User: The target is a MogA/MoaB family molybdenum cofactor biosynthesis protein from Mesoaciditogaceae, and the binder is a nanobody.

Target: MKVAILTVSDRCSRNEMKDQNVETIKEMISGIGEVVAYEVVPDERELISRQLIFFCDDMKVDLVLTAGGTGFAPRDVTPEATKEIIEKEVPGIPEMMRVSTFFSKTHNSILSRATAGIRKSTLIVNLPGNPNGVREDLEVIMDILPLGISVLGGKPHNHAKLGDGTHDGT

Starting binder: QVQLVETGGGLVQPGGSLKLSCAASGSTSGLTIMGWYRQAPGKQRELVATMGRYGLANSEDSVKGRFTISRDNAKNTVYLQMNSLKPEDTAVYYCNAYSLDGSVTEYWGQGTQVTVSS

Here is the predicted structure of the unmutated complex.
């Protein structure tokens, strides 16, 4: 699968802080996909949404992972920017990331406003702004990402089967 | 306020090579992703390859292994090395760039013709 990474951080966008999440994401994704794009944007809704659209519509990546902007800070708007451009919500992903981390790591996970959604043939998942949080959340969902992307990706060669369901093979 | 100028197009035989260059000038400090699109006669413009400012490349599957994108951030220049050229690669090749300097702005070059003919 082709993966794009979008870091959302005012300080990283101004070169005032090194992005410590990108290498963690690359390391964890390396077994299931190739990272083909990486960008840094400030915590600004329009800039986040436009970059997400470019990754989905122009580059047609399979997966976009965002990092940062999912908390309660006044400038945290990554979930809102994501919701503006997705066509389908995928609530189970962020729900499981919050619940699993709550019971195994930290009760602070319920403060996350992370979302996930589908735009065209691309899955977008919001991740937190720190390396430990990124690792914890990806560990929860890593095993299901290849299946989800396989179901999402590709155009069927036989249009008559599109209405039957999500599984053609056994 | 960014101008993109493509060079390096021309006529080449099948199996030949060309290297396209695109130099950005003007207010270039906000440039992020640069890349190449192509448009053959009667067809839609299609993405060929992109390179972000952090060195990650992406190429369309039909050109993977034959085309290599590279970028010199100090010169604000992106290159497309095209090897093993086929008649199907005949098109006008357009440079494209995004800028995040205060807003999201997309820039296009005027294009350079690549013709692959025996």
């Amino acid at each position: 699968m082709k993966v794009a990474i979008l870091t959302v951080s005012d300080r990283c966008s101004r070169n005032e802080m090194k992005d410590q999440n990108v290498e963690t994401i690359k390391e964890m994704i390396s077994g299931i996909g190739e990272v083909v794009a990486y960008e840094v944007v400030p915590d600004e809704r329009e800039l986040i949404s436009r970059q997400l659209i470019f990754f989905c519509d122009d580059m047609k990546v399979d997966l976009v992972l965002t990092a940062g902007g999912t908390g309660f800070a006044p400038r945290d708007v990554t979930p809102e920017a994501t919701k503006e451009i997705i066509e389908k919500e995928v609530p189970g992903i962020p729900e499981m990331m919050r619940v699993s981390t709550f019971f195994s790591k930290t009760h602070n996970s319920i403060l996350s406003r992370a979302t996930a959604g589908i735009r065209k043939s691309t899955l977008i998942v919001n991740l937190p702004g720190n390396p430990n949080g990124v690792r914890e959340d990806l560990e929860v969902i890593m095993d299901i990402l290849p299946l989800g992307i396989s179901v999402l990706g590709g155009k069927p060669h036989n249009h008559a089967k599109l209405g039957d369901g999500t599984h053609d093979g056994t | 306020q960014v101008q993109l100028v493509e060079t390096g197009g021309g006529l080449v035989q099948p199996g030949g090579s060309l290297k396209l260059s695109c130099a950005a000038s003007g207010s270039t400090s906000g440039l992020t992703i640069m890349g190449w699109y192509r448009q053959a006669p009667g067809k839609q413009r299609e993405l060929v390859a992109t390179m972000g400012r952090y060195g990650l490349a992406n190429s369309e599957d039909s050109v993977k292994g034959r085309f290599t994108i590279s970028r010199d951030n100090a010169k604000n220049t992106v290159y497309l090395q095209m090897n093993s050229l086929k008649p199907e690669d005949t098109a006008v090749y357009y440079c494209n760039a995004y800028s995040l300097d205060g807003s999201v702005t997309e820039y296009w070059g005027q294009g350079t013709q690549v013709t692959v003919s025996s």

How does this design sit?

Expert: Every structure and binding effect here is computed, with no laboratory measurement behind it. Numbering is sequential along each chain, not an antibody scheme.

The binder's CDR2 lies along a target strand, with Y54 and L56 covering target V35 to V40 and R53 forming a salt bridge with target E39. Binder N58, S59 and D61 gather around target K2. On a neighbouring helix, target F54 meets I33 of CDR1 and Y98 of CDR3, while the binder's framework touches target D58 and M59. Each trial is compared with the reference, the best design so far.

User: Binder L56 rests on target V35, V36, A37 and Y38. What does L56Y do to binding?

Expert: Predicted binding becomes stronger, and L56Y enters the reference. The tyrosine trades target V36 for K26, on a nearby helix. Its long, flat side chain probably helps by spanning strand and helix.

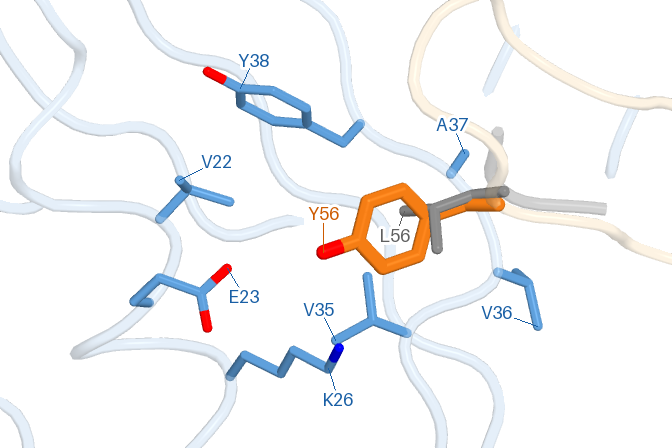
L56Y near target K26 and V35 to Y38, with the old side chain gray, the new one orange and target residues blue. These views use one predicted model apiece and draw its polar contacts as dashes; the text follows the consensus of the predictions, so the two can differ.

User: Binder I33 lies against target F54. How does I33N compare with the reference?

Expert: It probably underperforms by a wide margin. No reliable pose emerges, so its contacts are unknown. A polar amide is plausibly a poor partner for that aromatic ring.

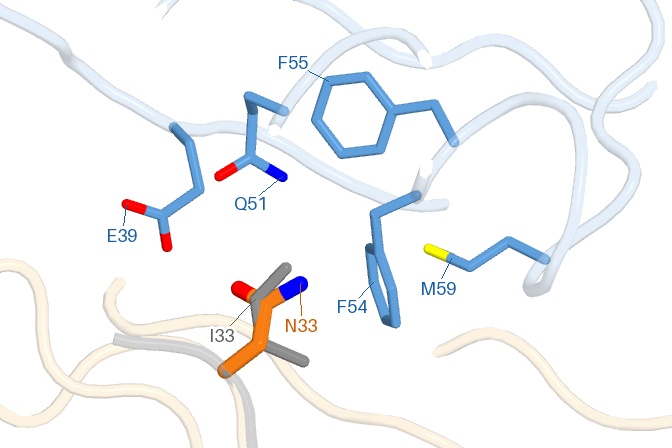
I33N overlaid on the reference pose, near target E39 and F54.

User: Binder Y56 touches target K26, V35, A37 and Y38. Where does Y56M stand?

Expert: Far behind the reference in the predictions. Methionine reaches the same residues, so the contacts alone don't explain it. A flexible chain may be a poor substitute for a rigid ring.

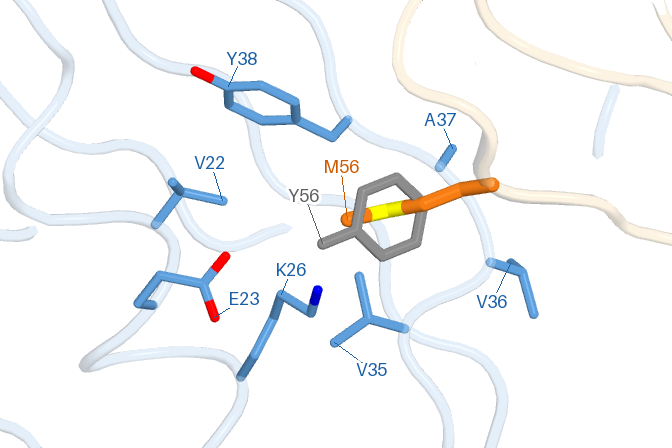
Y56M beside target K26, V35, A37 and Y38.

User: What consequence does Y56Q have at that same patch?

Expert: Binding is expected to become much weaker, and the binder finds no dependable placement. Glutamine is flexible and polar, which probably suits this largely nonpolar surface badly.

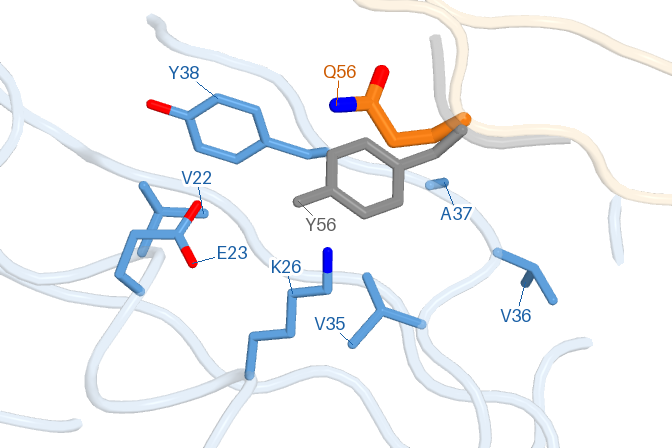
Y56Q overlaid on the reference pose, near target K26 and Y38.

User: In CDR3, Y98 leans on target F54. How does Y98E measure up?

Expert: It probably underperforms the reference. Glutamate only grazes target Q51 and F54, and binder L100 loses its contact with target V41. The likely costs are lost ring packing and a negative charge near target D58.

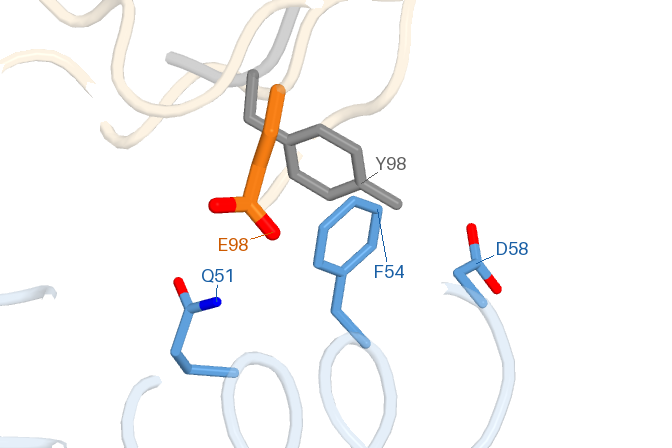
Y98E with target Q51, F54 and D58.

User: Binder S59 hydrogen-bonds to target K2 through its backbone. Where does S59R land?

Expert: Behind the reference, as modelled. The backbone bond survives and arginine adds no contact. Extra positive charge in the vicinity of that lysine may be unhelpful, but the contacts show no clear cause.

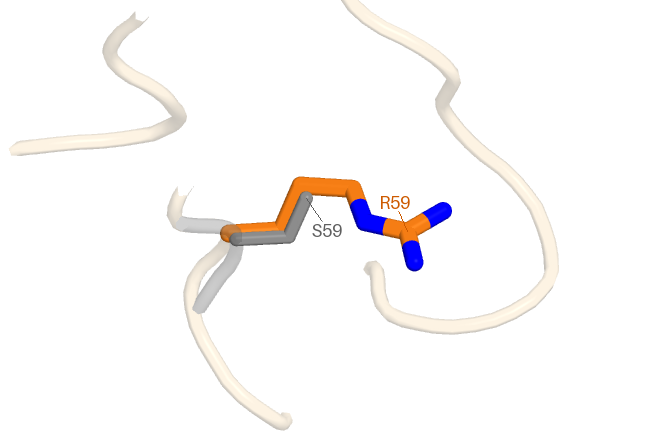
S59R, with no target residue close enough to be drawn.

User: Back to binder Y98, against target F54. What does Y98F do to binding?

Expert: Predicted binding becomes stronger, so Y98F joins L56Y in the reference. Phenylalanine keeps the contact with target F54. Together with the glutamate result, this suggests the ring does the work, while the hydroxyl may be costly to bury.

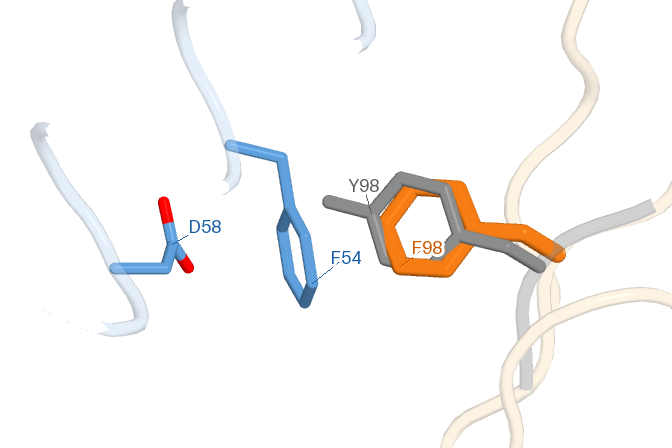
Y98F beside target F54 and D58.

User: Binder Y54 covers target Y38, E39 and V40. How does Y54N compare?

Expert: It probably falls far short of the reference. Asparagine touches only target Y38, hydrogen-bonding to its backbone. Binder R53 loses both its salt bridge with target E39 and its bond to the target V40 backbone, and binder E106 comes near the like-charged target D58. The tyrosine apparently covers the strand and steadies its neighbour too.

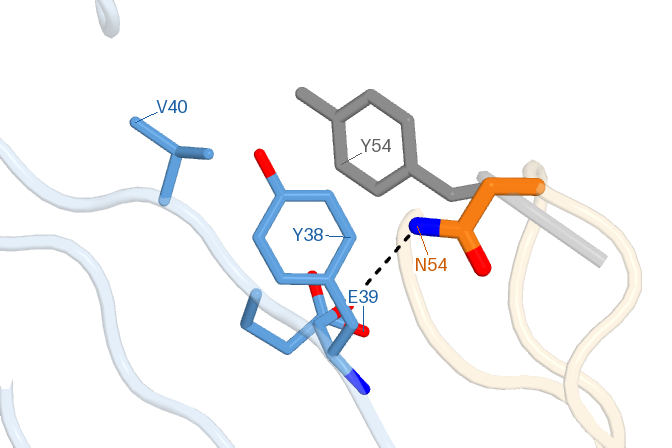
Y54N along target Y38, E39 and V40.

User: Binder N58 hydrogen-bonds to target K2 and touches target V36 and M59. Where does N58Y stand?

Expert: The predictions put it far behind. Tyrosine contacts all three and bonds to the target M59 backbone, but the hydrogen bond to target K2 goes, as do that lysine's links to binder S59 and D61. The bulky ring probably disrupts this polar cluster.

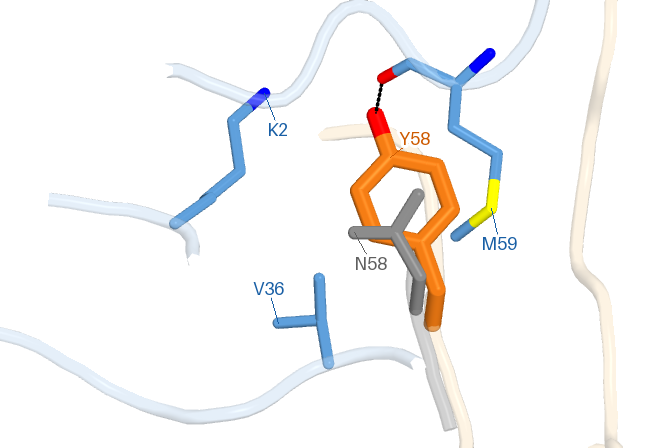
N58Y among target K2, V36 and M59.

User: Binder Y56 spans target K26, V35, A37 and Y38. With F98 now present, what does restoring leucine through Y56L do?

Expert: Modelled binding becomes much weaker. Leucine touches target V36, A37 and Y38 but misses K26 and V35, and binder Y54 slips off target E39. This supports the idea that tyrosine's reach matters.

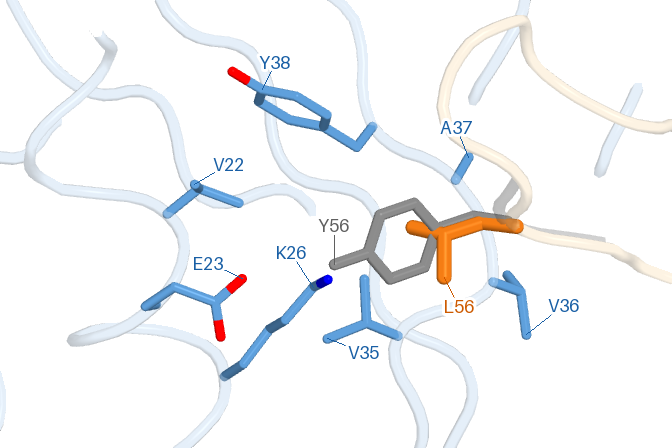
Y56L near target K26 and V35 to Y38.

User: Binder T50, in CDR2, only brushes target F54 and M59. How does T50N fare?

Expert: It probably does far worse than the reference, with no trustworthy pose. So light a contact hardly explains that. Threonine may fit a tight space or support the binder's own structure in a way asparagine cannot.

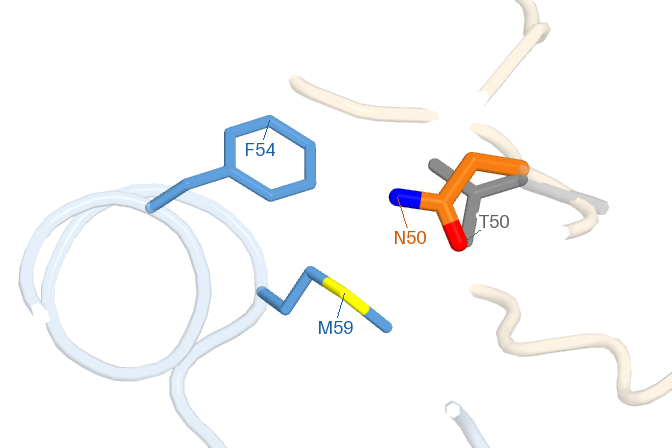
T50N overlaid on the reference pose, near target F54 and M59.

User: Binder Y56 lies between target K26 and the strand, and binder N58 contacts target K2, V36 and M59. Where does Y56F/N58Q stand?

Expert: Far behind in the predictions, with a shifted pose. Phenylalanine keeps tyrosine's partners and adds target V22, while glutamine retains only target V36. Binder T32 and I33 rearrange their contacts, and binder Y37 loses its hydrogen bond to target D58. Losing the bond to target K2 may matter, but the two mutations' effects cannot be separated.

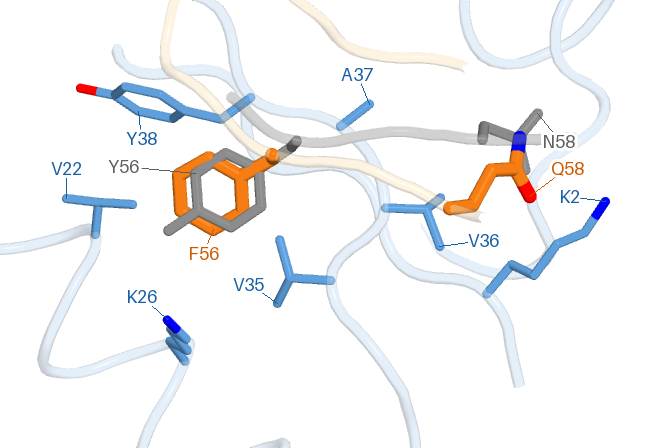
Y56F/N58Q with target K2, V22, K26 and V35 to Y38.

User: Binder I33 sits against target E39 and F54 in this reference. What consequence does I33S have?

Expert: Binding is predicted to weaken greatly, and no convincing pose is found. Small, polar serine probably leaves the target's ring without nonpolar support.

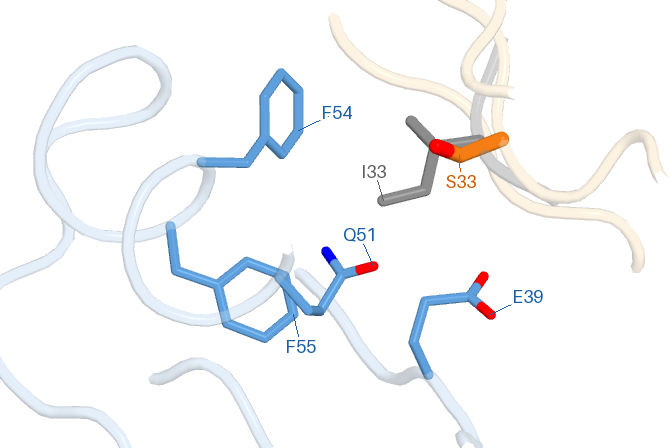
I33S overlaid on the reference pose, near target E39 and F54.

User: And how does I33T compare, at the same spot?

Expert: It probably underperforms heavily. The binder adopts a different pose, where threonine touches target A37 and hydrogen-bonds to the target Y38 backbone. Threonine branches as isoleucine does, so branching alone seems insufficient to hold the original site.

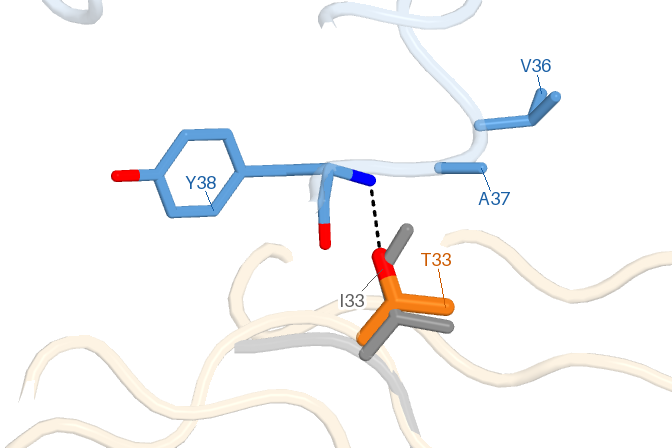
I33T with the old binder overlaid on the new pose, near target V36, A37 and Y38.

User: In CDR3, G102 grazes target L47, and E106 has no consistent target contact. Where does G102H/E106S stand?

Expert: Ahead in the predictions, and both mutations enter the reference. Histidine hydrogen-bonds to target E44 and rests on target L47, while serine has no regular partner. Binder F98 gains target Q51, and the binder D101 backbone bonds to target R50. Binder D61 loses its salt bridge to target K2, and binder V104 leaves target R50.

Histidine's new contacts may help, as may removing an acid that sometimes approaches target D58. Neither mutation is tested alone, so neither gets the credit.

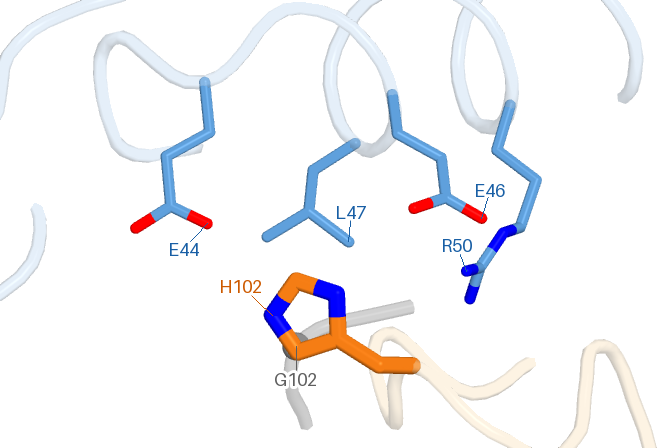
G102H with the old binder overlaid on the new pose, near target E44, L47 and R50.

User: Binder A57 makes only glancing contact with target V36. What does A57S do to binding?

Expert: Predicted binding is essentially unchanged, so the reference keeps alanine. Serine makes the same faint contact, probably too peripheral for a hydroxyl to matter.

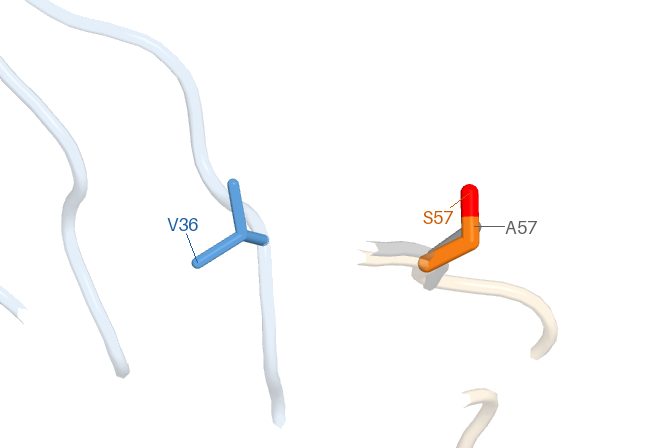
A57S beside target V36.

User: Binder Y56 now hydrogen-bonds to target K26, besides touching it and target V35, A37 and Y38. How does Y56I compare?

Expert: It probably underperforms the reference. Isoleucine covers target V35 to Y38 but misses K26, and binder N58 and S59 lose their hold on target K2. A nonpolar side chain alone seems unable to replace the ring and its hydroxyl.

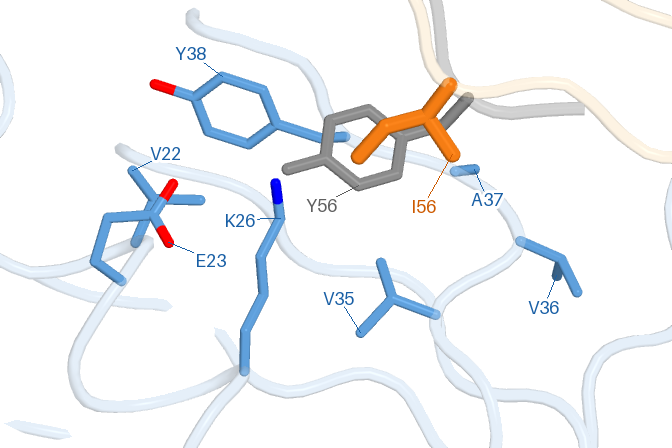
Y56I near target K26 and V35 to Y38.

User: Binder I33 still meets target E39 and F54. Where does I33V stand?

Expert: About level in the predictions, so the reference keeps isoleucine. Valine holds both contacts. Hydrogen bonds appear from binder T32, R53 and L100 to target Q51, E39 and R50, respectively, while binder N58 packs less on target K2, L100 leaves target V41 and H102 loses its bond to target E44. Since valine and threonine are similar in shape, nonpolar character seems to be what counts.

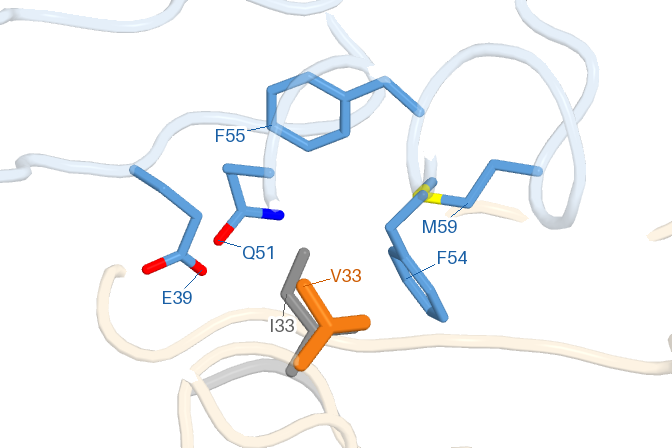
I33V beside target E39 and F54.

User: Which design is best overall?

Expert: The one carrying L56Y/Y98F/G102H/E106S. It is predicted to bind far better than the start, with a confidently modelled interface.

Final binder: QVQLVETGGGLVQPGGSLKLSCAASGSTSGLTIMGWYRQAPGKQRELVATMGRYGYANSEDSVKGRFTISRDNAKNTVYLQMNSLKPEDTAVYYCNAFSLDHSVTSYWGQGTQVTVSS

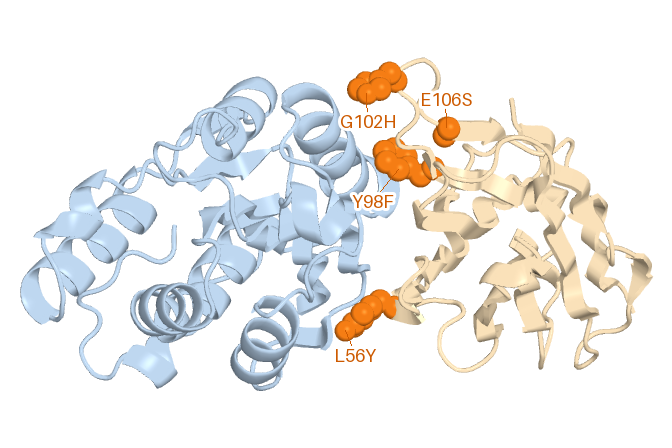
The final complex, with the target pale blue, the binder pale orange and side chains that differ from the start as orange spheres.

User: What does this target want from a binder?

Expert: The predictions favor aromatic cover along the target strand, with tyrosine at binder 54 and 56, the latter reaching target K26, and binder R53 paired with target E39. Around target F54, they favor nonpolar partners: isoleucine or valine at binder 33 and phenylalanine at 98. Target K2 is best served by the compact polar pair of binder N58 and S59. Binder H102, reaching target E44 and L47, is favored together with S106.

They disfavor polar replacements at binder 33, nonaromatic ones at 56, asparagine at 50 or 54, glutamate at 98, tyrosine at 58 and arginine at 59. A new hydrogen bond does not by itself make a better design, particularly when the mutation costs neighbouring residues their contacts.